The binder covered a largely β-sheet surface of a class I SAM-dependent methyltransferase from Enterobacter roggenkampii, where aromatic and aliphatic side chains lay bordered by charged ones.

Target sequence: SRCHRLNMKTYIINGSEVSRLSVAIQIDGEAQYDGIWCCASLLHVPSSELPAVMQKLADALKPGGVWYVSFKYGNGERVQGERRFTDLDEEGLRELLKAVPGVVINMLWMTKDNRPGRIEVWLNGTLRKEPINL

Starting binder, a 91-residue minibinder: EDESLDEVYEELREILEEFDVDIDIEELASLLDDDDDDDFDEDDVAGHFEQNLRVLREMANNSESKSFRKAVAIIFALQYFYFMRQMARRQ

The binder's third helix lay across the target's Trp109 and Thr111, its fourth covered Trp37, Val66 and Tyr68, and its second reached Tyr11 and Val18. An acidic binder loop ran past the target's Lys9 and Arg83.

All structures and outcomes here were computed, and none was tested experimentally. Each candidate was compared with the template, the best design up to that point, and its substitutions were kept only if it improved on that design.

## Candidate 1: L31A and M59Q

Together, L31A and M59Q were predicted to be neutral. In the binder's second helix, alanine gave up most of leucine's contact with the target's Tyr11, Val18 and Ser19. In the third, glutamine kept methionine's place against the target's Met107, Trp109 and Thr126 and added hydrogen bonds to Asn106 and Thr126. Gain and loss may have cancelled.

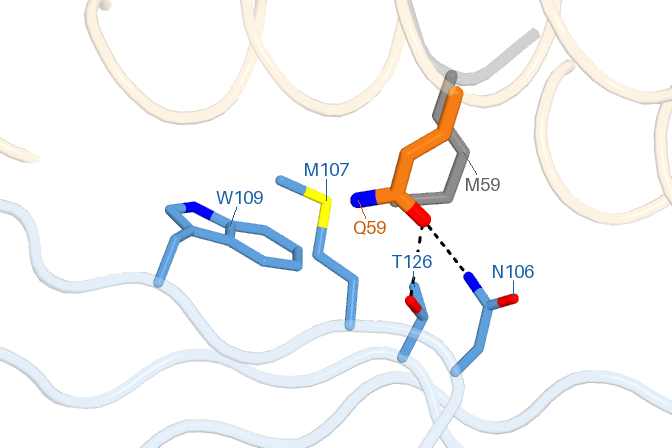
M59Q beside the target's Asn106, Met107, Trp109 and Thr126, with the old side chain gray, the new one orange and target residues blue. Each close-up shows one of several predicted models, with close polar atoms joined by dashes; the text follows the consensus of the predictions, so the two can differ.

## Candidate 2: H48N and I74T

Predicted affinity was essentially unchanged by H48N with I74T. The third-helix histidine had hydrogen-bonded to the target's Thr111 and rested against Trp122. Asparagine lost both interactions but stayed beside Thr111 and bonded to the Lys112 backbone. In the fourth helix, the smaller threonine still touched the target's Ile13 but no longer Ser16.

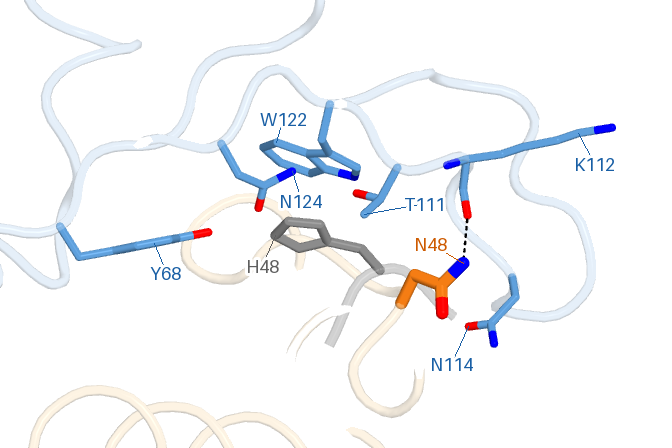
H48N with the target's Thr111, Lys112, Asn114 and Trp122.

## Candidate 3: G47A and Q79H

The pair G47A and Q79H was predicted to strengthen binding and entered the template. In the fourth helix, glutamine had lain against the target's Trp37 and Tyr68, hydrogen-bonding only to Trp37. Histidine bonded to Tyr68 too, and its polar ring plausibly suited these aromatic neighbors. Alanine only grazed the target but may have steadied the third helix, since it favors helices more than glycine does. Neither substitution was tested alone.

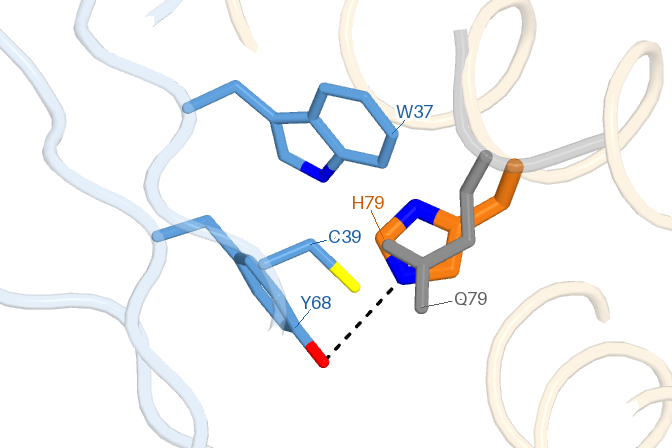
Q79H with the target's Trp37, Cys39 and Tyr68.

## Candidate 4: S67R

S67R gave higher predicted affinity and was carried forward. The fourth-helix serine had made no lasting contact with the target. Arginine reached far enough to form a salt bridge with the target's Asp34 and a hydrogen bond to the Pro63 backbone, which probably explained the gain.

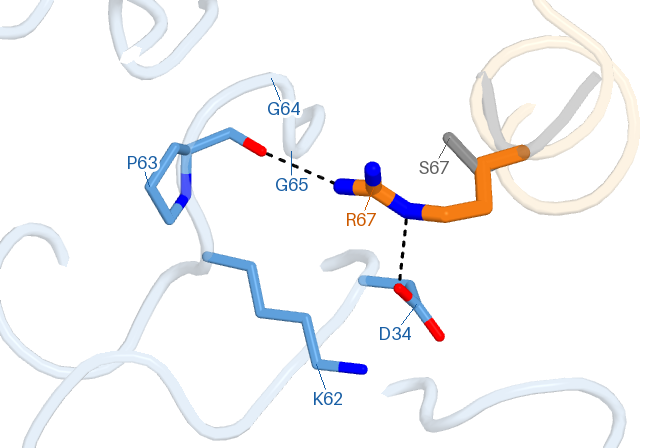
S67R with the target's Asp34, Lys62 and Pro63.

## Candidate 5: F68Q

F68Q was computed to be unfavorable. Phenylalanine in the fourth helix had nestled against the target's Val66, Asn106 and Arg128. Glutamine left them for Gly64, bonding to its backbone, which apparently did not make up for the surface the ring had covered.

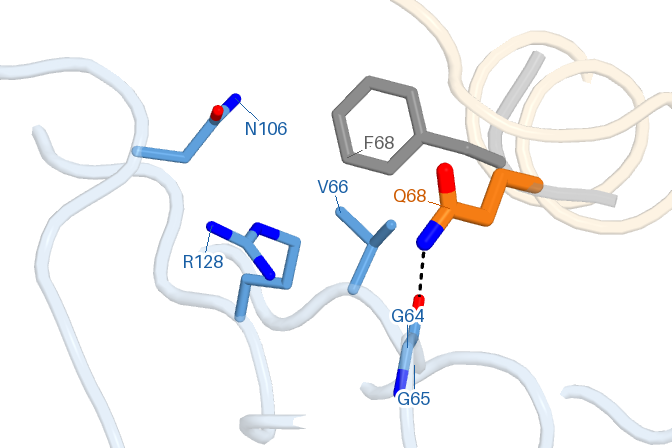
F68Q with the target's Gly64, Val66, Asn106 and Arg128.

## Candidate 6: L78I

With L78I, predicted binding stayed about level. Both isomers leaned from the fourth helix onto the target's Trp37, suggesting that this spot accepted either branching pattern in a hydrophobic side chain of that size.

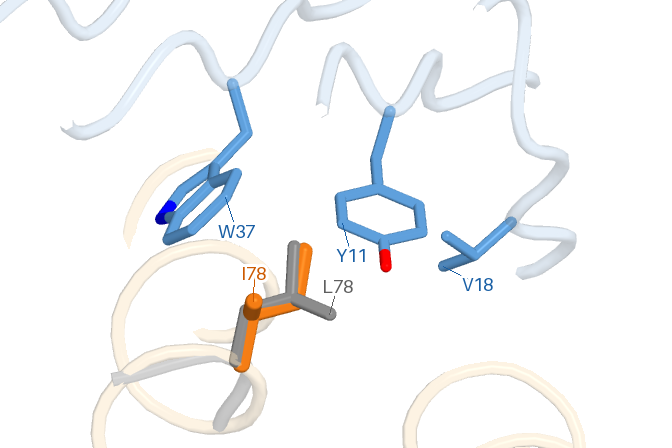
L78I with the target's Tyr11, Val18 and Trp37.

## Candidate 7: D22E and S65E

D22E and S65E made no appreciable difference in silico. Both loop positions had only brushed the target. Now the binder's Glu22 made a backbone hydrogen bond to Ser16, and its Glu65 formed a salt bridge with Arg128. Meanwhile, the acidic loop lost hydrogen bonds to the target's Tyr11 and Lys9, perhaps offsetting the additions.

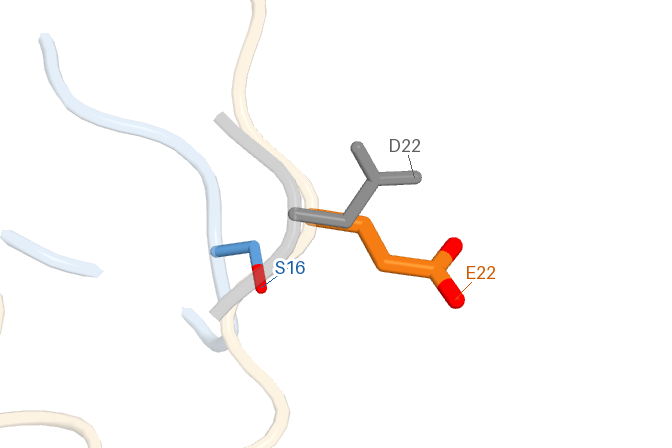
D22E beside the target's Ser16.

## Candidate 8: F40D and L78I

Combining F40D with L78I was predicted to weaken binding. Isoleucine still met the target's Trp37 and now also Tyr11. Because L78I alone had been neutral in prediction, F40D was the likely cause. Phenylalanine had anchored the acidic loop against the target's Cys39, Ala40 and Trp122, whereas aspartate abandoned that nonpolar patch and hardly reached Arg83.

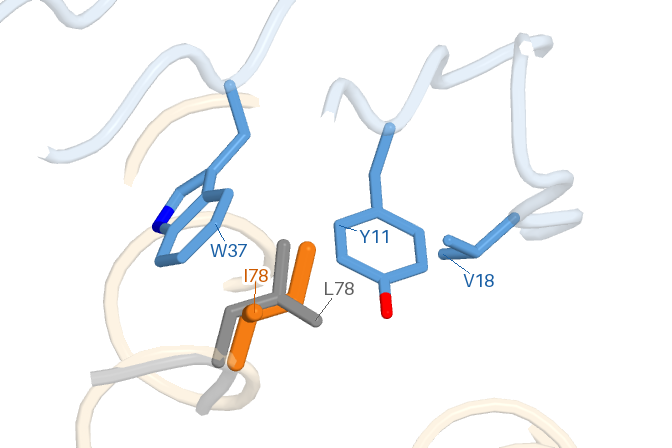
L78I with the target's Tyr11, Val18 and Trp37.

## Candidate 9: D34Q

The D34Q candidate underperformed in silico. The binder's Asp34 had only skimmed the target's Arg20, and glutamine made no stable contact, so direct interactions explained little. Removing a negative charge near basic residues may have unsettled the loop, where the binder's Asp35 lost its hydrogen bond to Tyr11 and its Phe40 left Trp122.

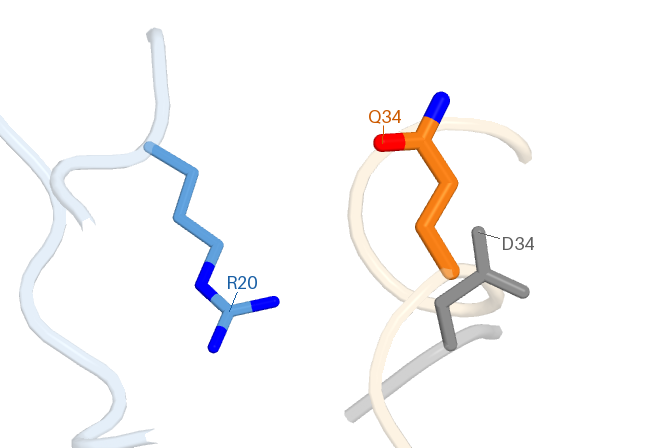
D34Q near the target's Arg20.

## Candidate 10: D44E and H79F

Predicted affinity was much lower with D44E and H79F. Glutamate gave the loop salt bridges to the target's Lys72 and Arg83 that aspartate had lacked, although the binder's Asp39 lost its own to Arg83. Phenylalanine stayed against the target's Trp37 and Tyr68 but could not form histidine's hydrogen bonds. Leaving those polar groups unpartnered was a plausible cost, though the substitutions were not separated.

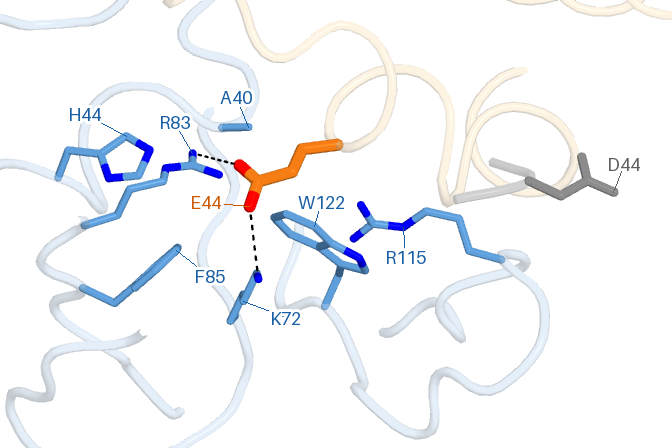
D44E with the target's Lys72, Arg83, Arg115 and Trp122, with the old binder laid onto the new pose.

## Candidate 11: L32M

L32M was predicted to be deleterious. Methionine in the second helix kept leucine's contact with the target's Tyr11 and extended to Trp37, so its contacts did not account for the result. Its more flexible side chain may have been costlier to hold in place.

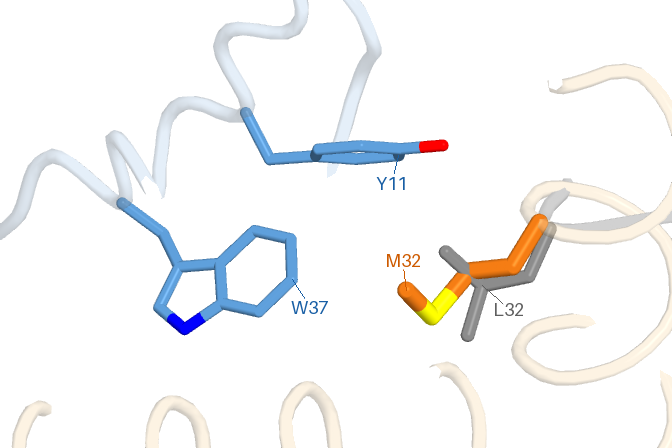
L32M with the target's Tyr11 and Trp37.

## Candidate 12: D39N and M59I

Predicted affinity fell with D39N and M59I. The loop aspartate had formed a salt bridge with the target's Arg83 and a hydrogen bond with His44, and uncharged asparagine kept neither. Isoleucine met the same target residues as methionine: Met107, Trp109 and Thr126. The lost charge was the more visible explanation, but isoleucine's different shape could also have mattered.

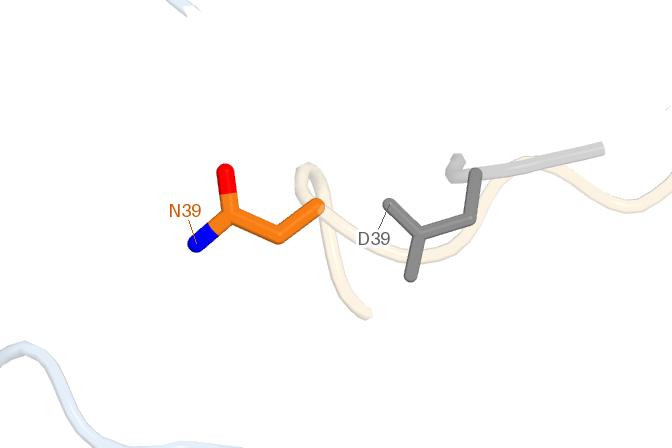
D39N, with the old binder laid onto the new pose and no target residue close enough to draw.

## Candidate 13: H48R and N52Q

H48R with N52Q was computed to be strongly unfavorable. Arginine stayed against the target's Thr111 and Trp122, but the hydrogen bonds to Thr111 and the Lys112 backbone disappeared. Glutamine preserved asparagine's bonds to the target's Tyr68, Trp109 and Asn124. Lengthening side chains on successive turns of the third helix may have crowded a close fit.

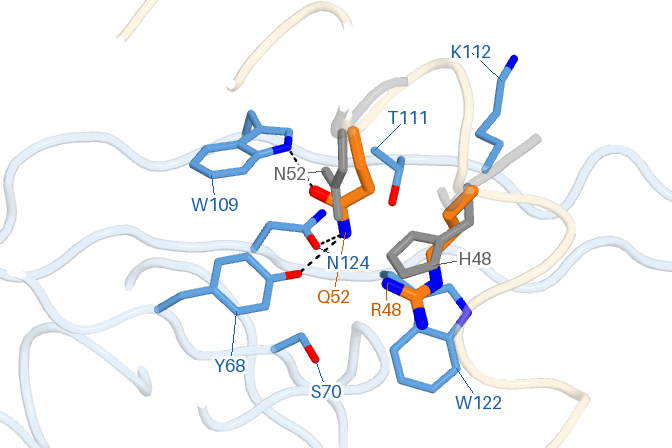
H48R and N52Q with the target's Tyr68, Trp109, Thr111, Trp122 and Asn124.

## Candidate 14: D22G and L78A

The candidate carrying D22G and L78A underperformed by a wide margin in silico. Alanine still touched the target's Trp37, but with far less hydrophobic surface than leucine or isoleucine offered. Glycine gained a backbone hydrogen bond to the target's Ser16, yet may have loosened its loop. Either substitution could have contributed.

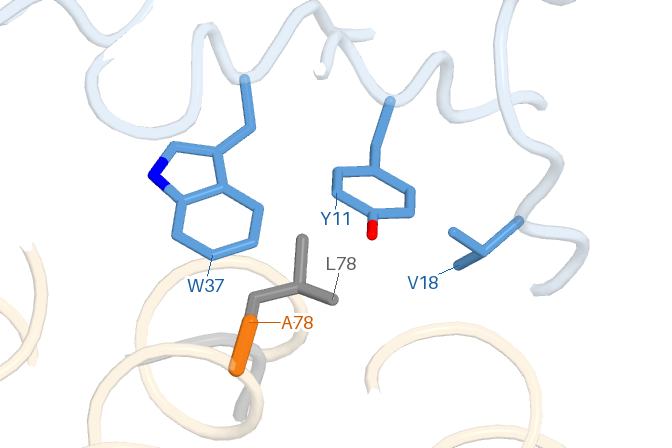
L78A with the target's Tyr11, Val18 and Trp37.

## Candidate 15: D35E and H48N

D35E and H48N were predicted to weaken binding greatly. The loop aspartate had paired with the target's Lys9 and hydrogen-bonded to Tyr11, while the longer glutamate turned to Arg20 instead. Asparagine again lost histidine's bond to Thr111 and contact with Trp122. The harmless prediction for H48N in candidate 2 cast suspicion on D35E, although the template and accompanying substitution had differed.

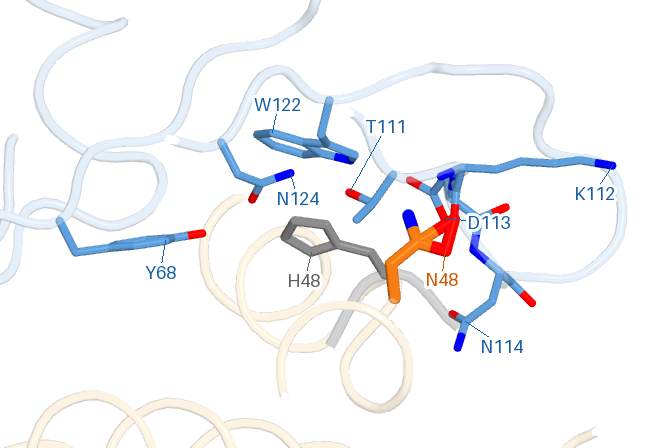
H48N with the target's Thr111, Lys112 and Trp122.

## Candidate 16: L31F

L31F left predicted affinity about where it was. The ring kept leucine's contacts with the target's Tyr11 and Ser19 and exchanged Val18 for Arg20. Considering the alanine in candidate 1 as well, this second-helix position seemed tolerant of different sizes.

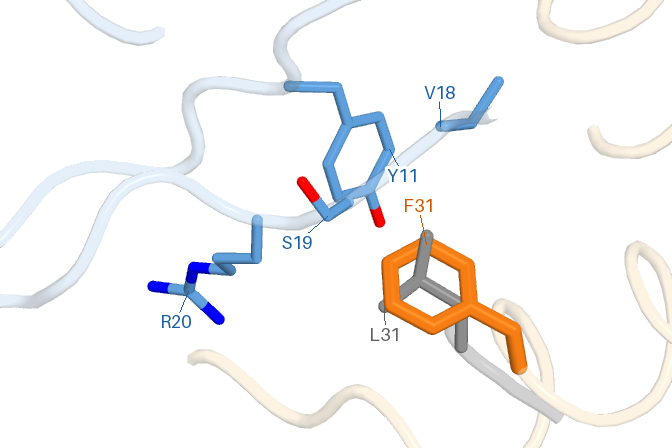
L31F with the target's Tyr11, Val18, Ser19 and Arg20.

## Candidate 17: V45H and H48Q

V45H together with H48Q lowered predicted affinity. The loop valine had rested against the target's Asp113, but histidine there found no consistent partner. At binder position 48, glutamine lost the hydrogen bonds to Thr111 and Lys112 and only skirted Trp122. Both changes probably loosened the hold on this edge of the site.

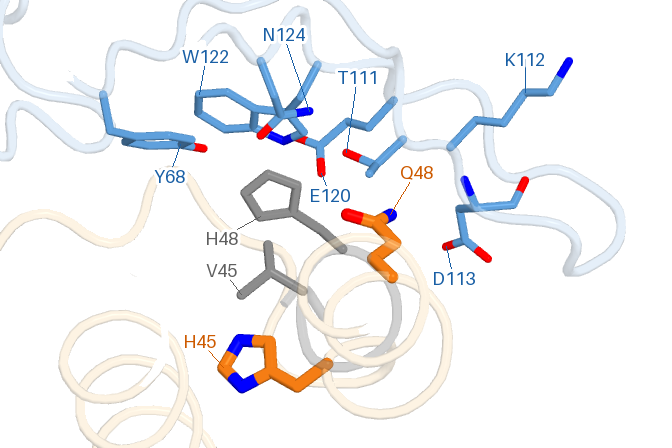
V45H and H48Q with the target's Thr111, Lys112, Asp113 and Trp122.

## What this target wants

The best design was candidate 4, carrying G47A, S67R and Q79H. Its predicted binding was far stronger than that of the starting binder, and its interface was modelled with confidence.

Final sequence: EDESLDEVYEELREILEEFDVDIDIEELASLLDDDDDDDFDEDDVAAHFEQNLRVLREMANNSESKRFRKAVAIIFALHYFYFMRQMARRQ

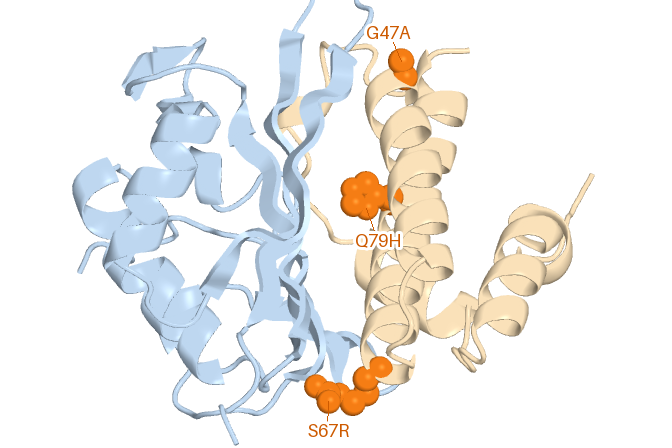
The final complex, with the target pale blue, the binder pale orange and side chains that differ from the start as orange spheres.

On the binder's fourth helix, the predictions favored arginine at 67 to reach the target's Asp34, phenylalanine at 68 over Val66, and leucine or isoleucine at 78 against Trp37. They also favored histidine at 79, hydrogen-bonded to Trp37 and Tyr68, though it arrived together with alanine at 47. On the third helix, the binder's Asn52 bonded to Tyr68, Trp109 and Asn124, while its Val55, Leu56 and Met59 covered Trp109. Histidine remained the safest choice at 48, with asparagine tolerated in one setting.

In the binder's acidic loop, the predictions favored keeping aspartates at 34, 35 and 39, near the target's Arg20, Lys9 and Arg83 respectively, and phenylalanine at 40 against Trp122. They argued against replacing either interface phenylalanine with a polar residue or putting methionine at 32. More tentatively, given the paired substitutions, they disfavored shrinking position 78, removing hydrogen bonding at 79 and lengthening 48 and 52 together. Extra contacts often brought no predicted gain, especially when established ones were lost.